Side-chain replacements in a nanobody directed at PilP

The target was the pilus assembly protein PilP from Rhodobacterales, possibly a single domain of it.

Target sequence: MTQMNAGGTTPPNVASKATTRVPMSKNRPMVIGIFGPENDLTALVRLPGGKTTKVQRGERLTGKQVVRIDSEGLVLARGGREERLALP

Starting nanobody, numbered sequentially along the chain: QVQLQESGGGLVQAGGSLRLSCAASGRTFSILFMGWFRQAPGKEREFVATIYWGADFTYYTDSVKGRFTISRDNAKNTVYLQMNSLKPDDTAVYYCAASLKPGNVQNPPDNWRYWGQGTQVTVSS

This is the structural model for those sequences.
Amino acid sequence: MTQMNAGGTTPPNVASKATTRVPMSKNRPMVIGIFGPENDLTALVRLPGGKTTKVQRGERLTGKQVVRIDSEGLVLARGGREERLALP
Amino acid sequence: QVQLQESGGGLVQAGGSLRLSCAASGRTFSILFMGWFRQAPGKEREFVATIYWGADFTYYTDSVKGRFTISRDNAKNTVYLQMNSLKPDDTAVYYCAASLKPGNVQNPPDNWRYWGQGTQVTVSS
Repeated sequence: MTQMNAGGTTPPNVASKATTRVPMSKNRPMVIGIFGPENDLTALVRLPGGKTTKVQRGERLTGKQVVRIDSEGLVLARGGREERLALP
Repeated sequence: QVQLQESGGGLVQAGGSLRLSCAASGRTFSILFMGWFRQAPGKEREFVATIYWGADFTYYTDSVKGRFTISRDNAKNTVYLQMNSLKPDDTAVYYCAASLKPGNVQNPPDNWRYWGQGTQVTVSS
């Protein structure tokens, strides 16, 4: 799908209906962006409190290990339990 | 709702520099990422660089790291791409783009909603 529209815009009512405003938990990080090739992804994450950090597979986030990053989010693990953080 | 206008393209010899600008207008308070993409003749459009509007975060494709710098001027709603040490392989139409939502910034069609018209950069040897 080609997105090369000069000065083009999307009608805002479609995007607004797709986005339901729900308060984010202060205790949960939020994935902002996913970057890189499929086998070497980086995630940009907003932490509780507003600080932004980047992580790759194998690094820690909020005391948990990032075990996978894909095009839709990441998976954290601690003590054998997994938790998914998806792009909103 | 968001309009983007690039400027600053042109013809430059290898080793030279250019600075591209992209002015955003309309509902610019909603912008989350601004970015640059490029398309050489006969090739797919490719990601070049992005800047997160909320904090000091930038990301670059490998082939431009150390040579290109993306930056912004929030008062003017403008993003810049400073291109140094230009090579003939950098020849392309450069497009500014904006995203209003979190997403995968390197596979862009559904995430990068707004695009400029493009500005030609030609690097001669």

All structures and changes in binding described here were computed predictions, not measurements.

1. The first design changed the nanobody's Phe33 to Asp and Asp110 to Lys, and was predicted to be far worse than the starting sequence, the initial working design. Phe33, in CDR1, had rested on the target's Ile32, Phe35 and Leu44, while Asp110, in CDR3, had no lasting contact. The variant could not be placed reliably on PilP. A carboxylate against a hydrophobic patch was the likelier cause, although the replacements were not tested separately.

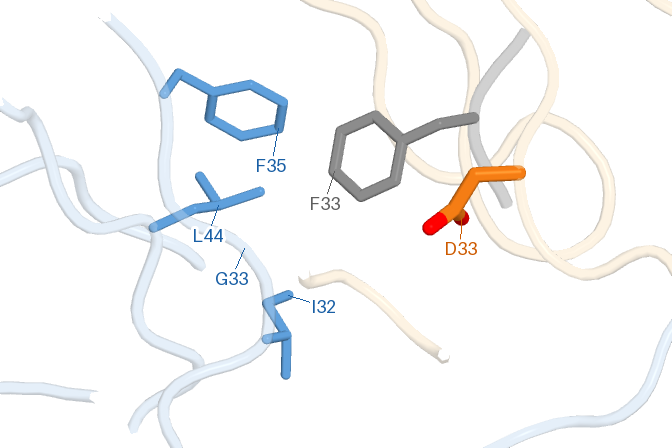
Phe33 to Asp beside target Ile32, Phe35 and Leu44, with the old side chain gray, the new one orange and target residues blue. These views use one predicted model apiece and draw its polar contacts as dashes; some don't hold up in repeat predictions, and the text doesn't count them.

2. Versus the working design, a variant with Asn104 to Trp, Asp110 to Trp and Tyr114 to Met, all in CDR3, was predicted to bind about equally well. Asn104 had touched only the target's Ile34. In a shifted pose, the indole also reached Glu38, Leu41 and Ser71 and hydrogen-bonded to the Gly36 backbone, while the other two positions stayed out of contact. The broader footprint brought no evident benefit, and nothing was retained.

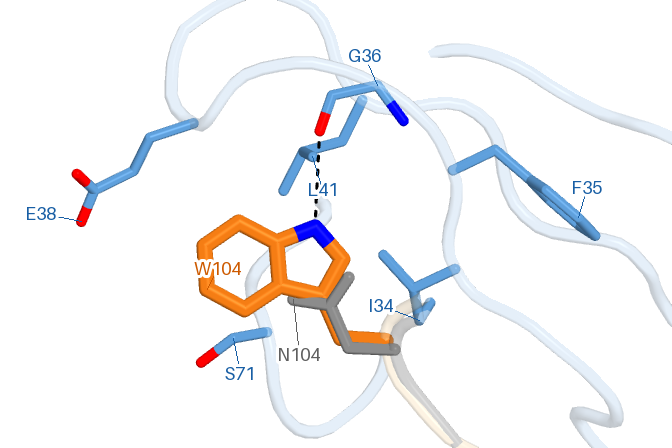
Asn104 to Trp among target Ile34, Gly36, Glu38, Leu41 and Ser71.

3. Phe33 to Tyr with Tyr52 to Arg probably made a far worse binder, according to the prediction. Tyr52, in CDR2, had covered the target's Ile32 and Leu44 and hydrogen-bonded to its Arg46. No dependable complex emerged. The new arginine may have been repelled by Arg46, and the hydroxyl at 33 may have suited its nonpolar surroundings poorly.

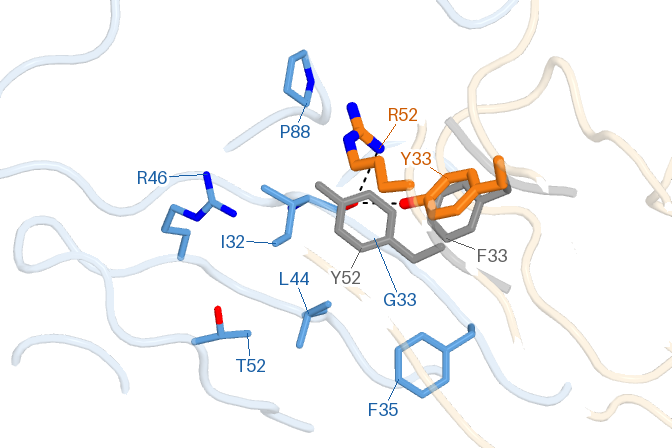
Tyr52 to Arg and Phe33 to Tyr near target Ile32, Phe35, Leu44 and Arg46.

4. Phe57 to Tyr, Gly103 to Lys and Tyr114 to Lys together were computed to be worse than the working design. Phe57, in CDR2, had lain against the target's Phe35, Leu44 and Lys54. As the pose moved, tyrosine gave up Phe35 and gained Thr52, hydrogen-bonding to its backbone. In CDR3, Lys103 kept glycine's backbone bonds to the target's Ile32 and Ile34, and position 114 remained unengaged. Trading aromatic packing for a polar contact may have contributed to the decline.

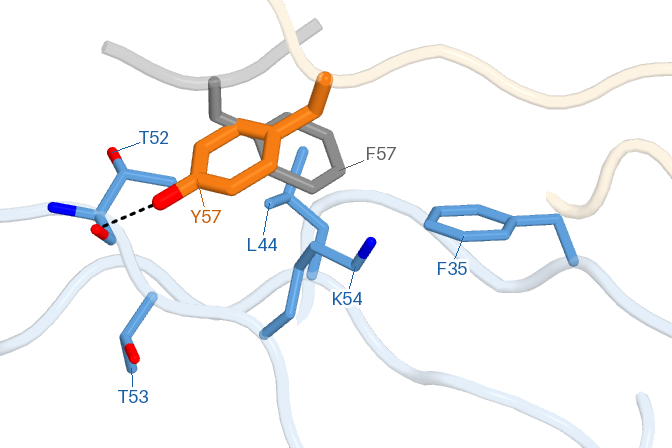
Phe57 to Tyr with target Phe35, Leu44, Thr52 and Lys54.

5. Relative to the working design, the Pro102 to Phe variant was predicted to be the weaker binder. This CDR3 proline had fitted against the target's Ile32 and Pro88. Phenylalanine kept both and added Met30, but the nanobody shifted and its Tyr52 lost the hydrogen bond to the target's Arg46. Proline's compact ring, which also restrains the backbone, apparently suited the site better.

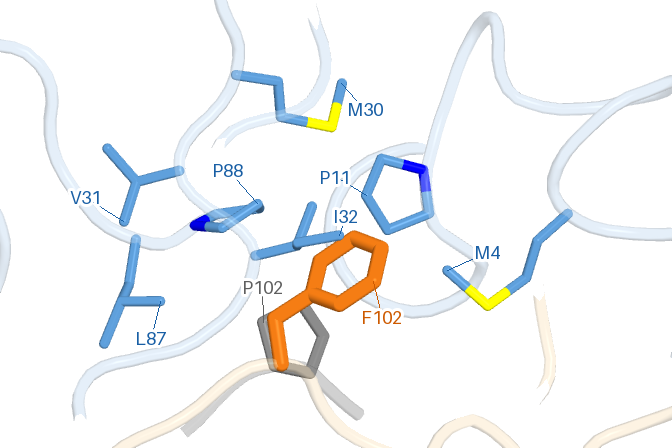
Pro102 to Phe near target Met30, Ile32 and Pro88, with the old binder laid onto the new pose.

6. Asn104 to Val with Gln106 to Asp gave a predicted improvement and became the working design. Position 104 moved from the target's Ile34 to its Ser71. Asp106 preserved glutamine's hydrogen bond to the target's Gly36 backbone but leaned on Phe35 instead of Gly36. In the altered pose, the nanobody's Phe33 and Thr50 parted from Phe35. A shorter side chain at 106 may have held the loop more snugly, but neither replacement could be credited alone.

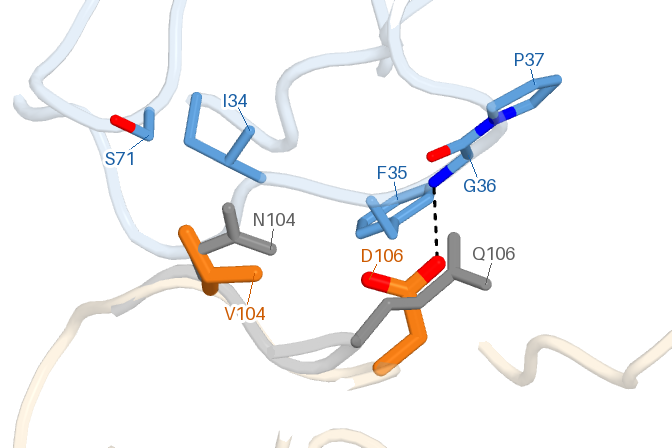
Gln106 to Asp and Asn104 to Val near target Ile34, Phe35, Gly36 and Ser71.

7. A design carrying Leu32 to Trp, Tyr59 to His and Gly103 to Val was computed to be far worse than the new working design. In CDR1, Trp32 lost leucine's contact with the target's Ile32. In CDR2, His59 stayed on the target's Phe35 but lacked tyrosine's hydrogen bond to the Gly36 backbone. Val103 touched the target's Ser71 and no longer made backbone bonds to Ile32 and Ile34. The nanobody shifted, and its Pro102 and Val104 lost their contacts, although Phe33 and Ala55 gained some. Broken pairing with the target strand was a plausible main cause.

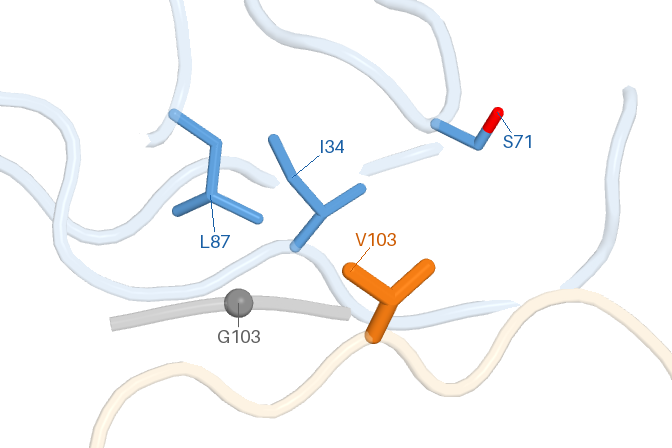
Gly103 to Val near target Ile34, Ser71 and Leu87, with the old binder laid onto the new pose.

8. Against the working design, the variant with Phe57 to His and Gly103 to Lys was expected to bind more weakly. Histidine kept phenylalanine's contacts in this pose, the target's Leu44, Thr52 and Lys54, added Thr53, and hydrogen-bonded to Thr52 through both backbone and side chain. Lys103 again preserved the backbone pairing. The pose moved, and the nanobody's Thr58 gained a backbone bond to Lys54. These gains did not explain the decline, which could have come from either replacement.

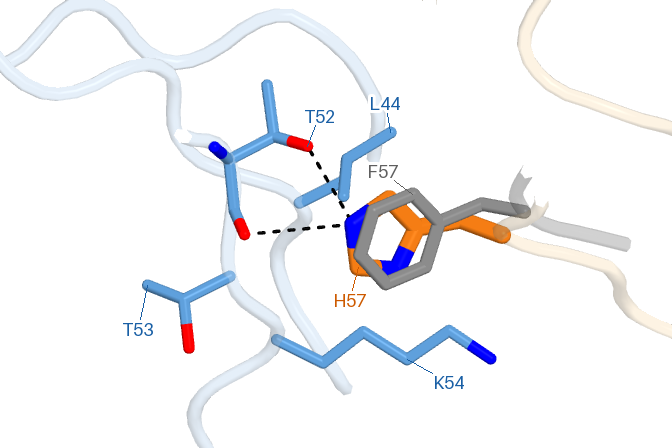
Phe57 to His beside target Leu44, Thr52, Thr53 and Lys54.

9. Phe29 to Ser, Tyr52 to Leu and Val105 to Ile yielded what was probably a better binder in the model, and all were carried forward. Position 29, in CDR1, had no stable contact before or after. Tyr52 had by then lost its bond to the target's Arg46, and leucine retained its contacts with Ile32 and Thr52 while releasing Leu44. In CDR3, Ile105 kept valine's backbone bond to the target's Ile34 and its packing on Phe35, and also reached Gly33. The extra carbon may have filled space along the strand, though its effect was not isolated.

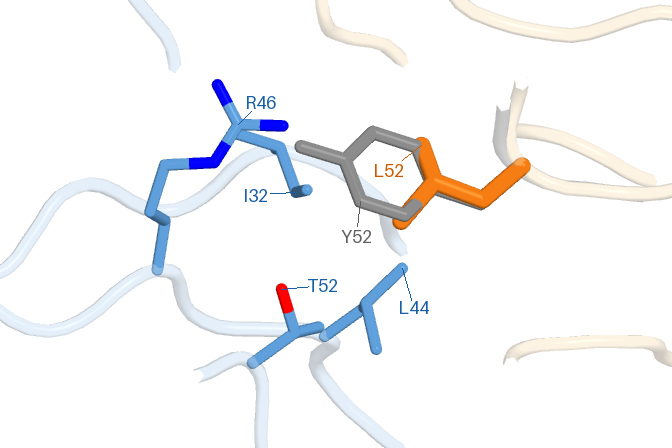
Tyr52 to Leu near target Ile32, Leu44, Arg46 and Thr52, with the old binder laid onto the new pose.

10. Phe57 to Leu with Asp106 to Tyr was predicted to fall far below the working design. Leu57 exchanged the target's Phe35 for Thr52. Tyr106 spread over the target's Phe35, Gly36 and Leu41 but forfeited aspartate's hydrogen bond to the Gly36 backbone. As the nanobody moved, its Leu52 left the target's Ile32, while Phe33 and Thr58 gained contacts. The added packing seemingly could not make up for the lost hydrogen bond and aromatic contact.

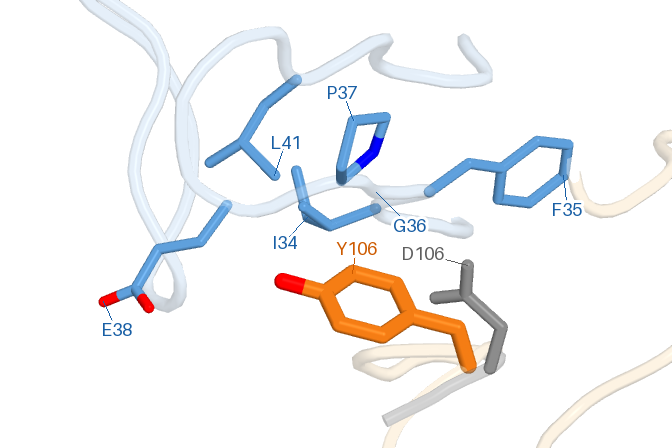
Asp106 to Tyr beside target Phe35, Gly36 and Leu41.

11. Compared with the working design, the Pro108 to Ala variant was predicted to be an equally good binder. Neither residue at this CDR3 position held a contact with PilP. The pose shifted, but the proline appeared dispensable. The replacement was not kept.

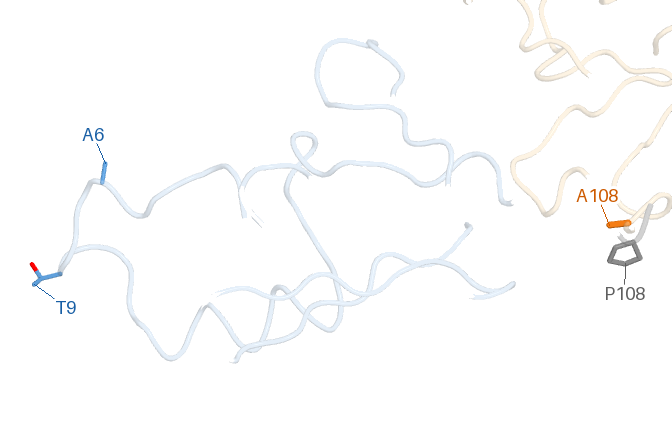
Pro108 to Ala with target Ala6 and Thr9.

12. Asp110 to Asn, made alone, probably improved binding as modelled, and entered the working design. Neither side chain touched the target consistently, so contacts did not account for the gain. Removing the charge while keeping the shape may have acted indirectly on CDR3.

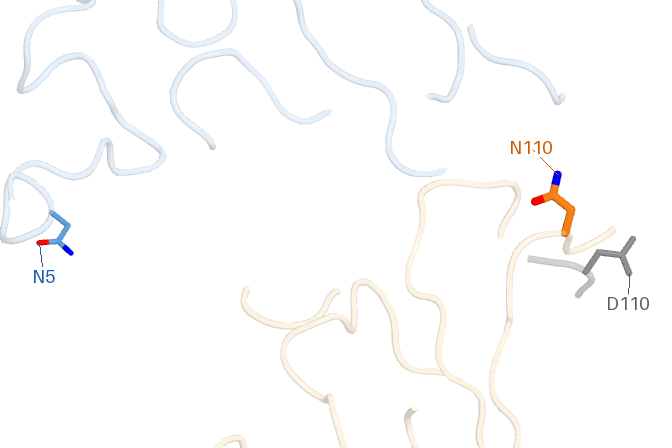
Asp110 to Asn with target Asn5.

13. Gly54 to Asn, Ser99 to Thr and Asn107 to Asp were together computed to be worse than the working design. Positions 54, in CDR2, and 99, in CDR3, stayed clear of PilP. Asn107 had grazed the target's Gly36 and Glu38, and aspartate lost even that. Repulsion from Glu38 was possible, as was a change in loop shape from the other replacements.

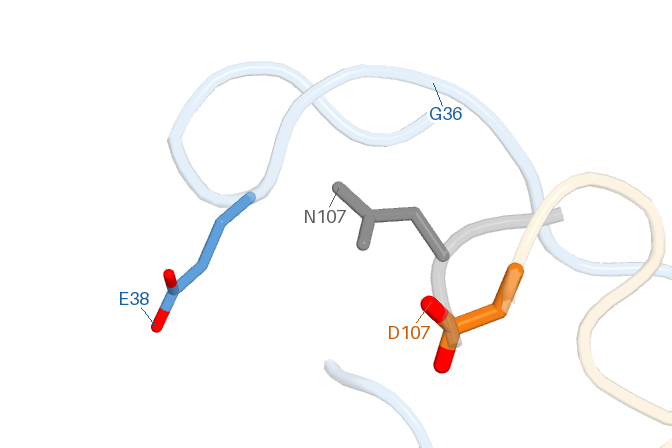
Asn107 to Asp near target Gly36 and Glu38.

14. Versus the working design, the variant with Phe33 to Tyr, Leu52 to Lys and Gly103 to Arg was expected to be much the weaker binder. All three original residues had met the target's Ile32, the first two through packing and glycine through its backbone. The model found no trustworthy arrangement. As in design 3, a hydroxyl at 33 and a positive charge at 52 may have been ill suited to the hydrophobic patch, and Arg103 could have added crowding.

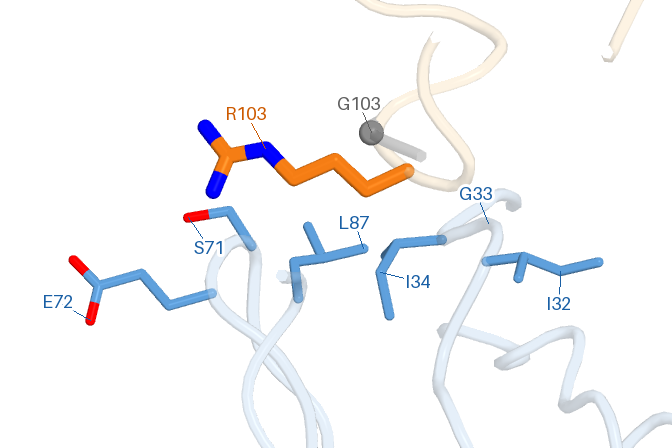
Gly103 to Arg near target Ile32, Ile34 and Ser71, with the variant laid onto the earlier design's pose.

15. Asp106 to Glu, on its own, gave a far worse predicted binder. Glutamate still touched the target's Phe35 and hydrogen-bonded to the Gly36 backbone, and the nanobody's Val104 even gained a contact with Ile34. The contacts thus offered no explanation. Since the charge was unchanged, the extra methylene presumably imposed a less favorable geometry.

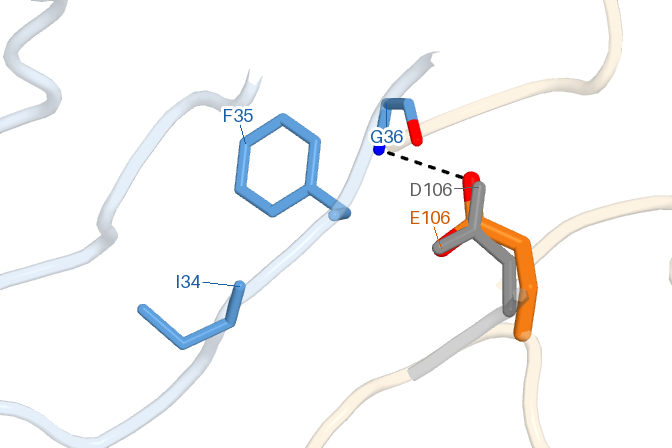
Asp106 to Glu beside target Ile34, Phe35 and Gly36.

16. Phe57 to Tyr, Tyr59 to Trp and Asp106 to Thr were jointly predicted to be worse than the working design. Tyr57 again left the target's Phe35 and bonded to the Thr52 backbone. Trp59 covered the target's Phe35, Gly36 and Thr42 but lost tyrosine's hydrogen bond to Gly36. Thr106 reproduced aspartate's contacts, and the nanobody's Phe33 and Thr50 returned to Phe35. The changes at 57 and 59 offered the more visible explanation, although Thr106 could not be excluded.

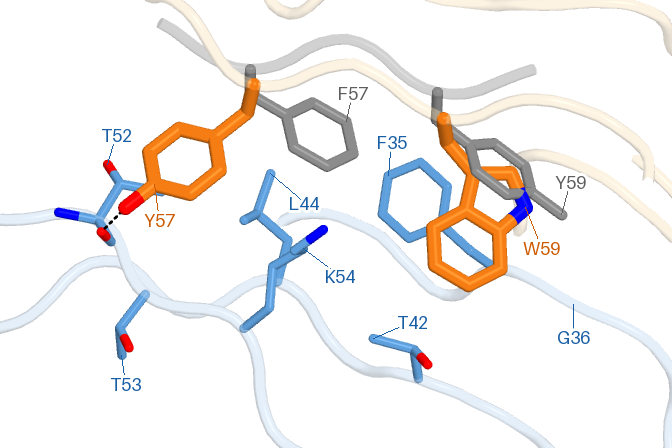
Phe57 to Tyr and Tyr59 to Trp near target Phe35, Gly36, Thr42 and Thr52.

Design 12 was the best overall, with a confidently modelled interface and far better predicted binding than the start. It carried Phe29 to Ser, Tyr52 to Leu, Asn104 to Val, Val105 to Ile, Gln106 to Asp and Asp110 to Asn.

Final sequence: QVQLQESGGGLVQAGGSLRLSCAASGRTSSILFMGWFRQAPGKEREFVATILWGADFTYYTDSVKGRFTISRDNAKNTVYLQMNSLKPDDTAVYYCAASLKPGVIDNPPNNWRYWGQGTQVTVSS

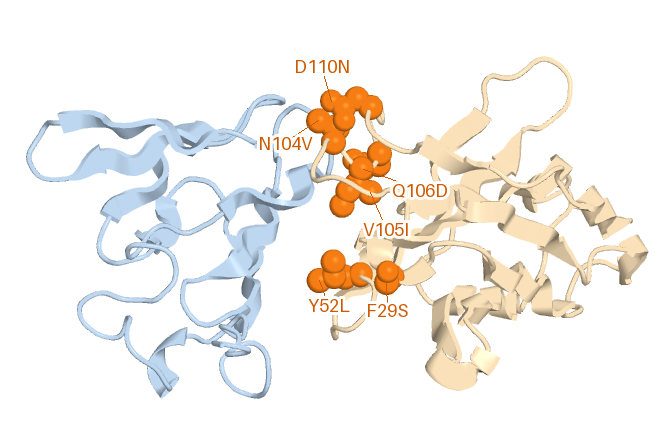
The final complex, with PilP pale blue, the nanobody pale orange and side chains that differ from the start as orange spheres.

The predictions favored a binder that paired its backbone with PilP's strand at Ile32 and Ile34 and covered the neighboring hydrophobic side chains. In the nanobody, Gly103 and Ile105 supplied the pairing, with compact Pro102 and Val104 alongside. Phe33, Leu52 and Phe57 provided nonpolar cover across the target's Ile32, Phe35 and Leu44. The nanobody's Tyr59 and Asp106 each touched Phe35 and hydrogen-bonded to the Gly36 backbone, and neutral Asn was preferred to Asp at 110, outside the interface.

The clearest replacements to avoid, because they were tested alone, were Glu at 106 and bulky Phe at 102. Designs with polar or charged residues at 33, positive charge at 52, or any tested replacement of Phe57, Tyr59 or Gly103 also fared worse in the predictions, though always alongside other changes. Additional contacts alone were a poor guide to predicted binding.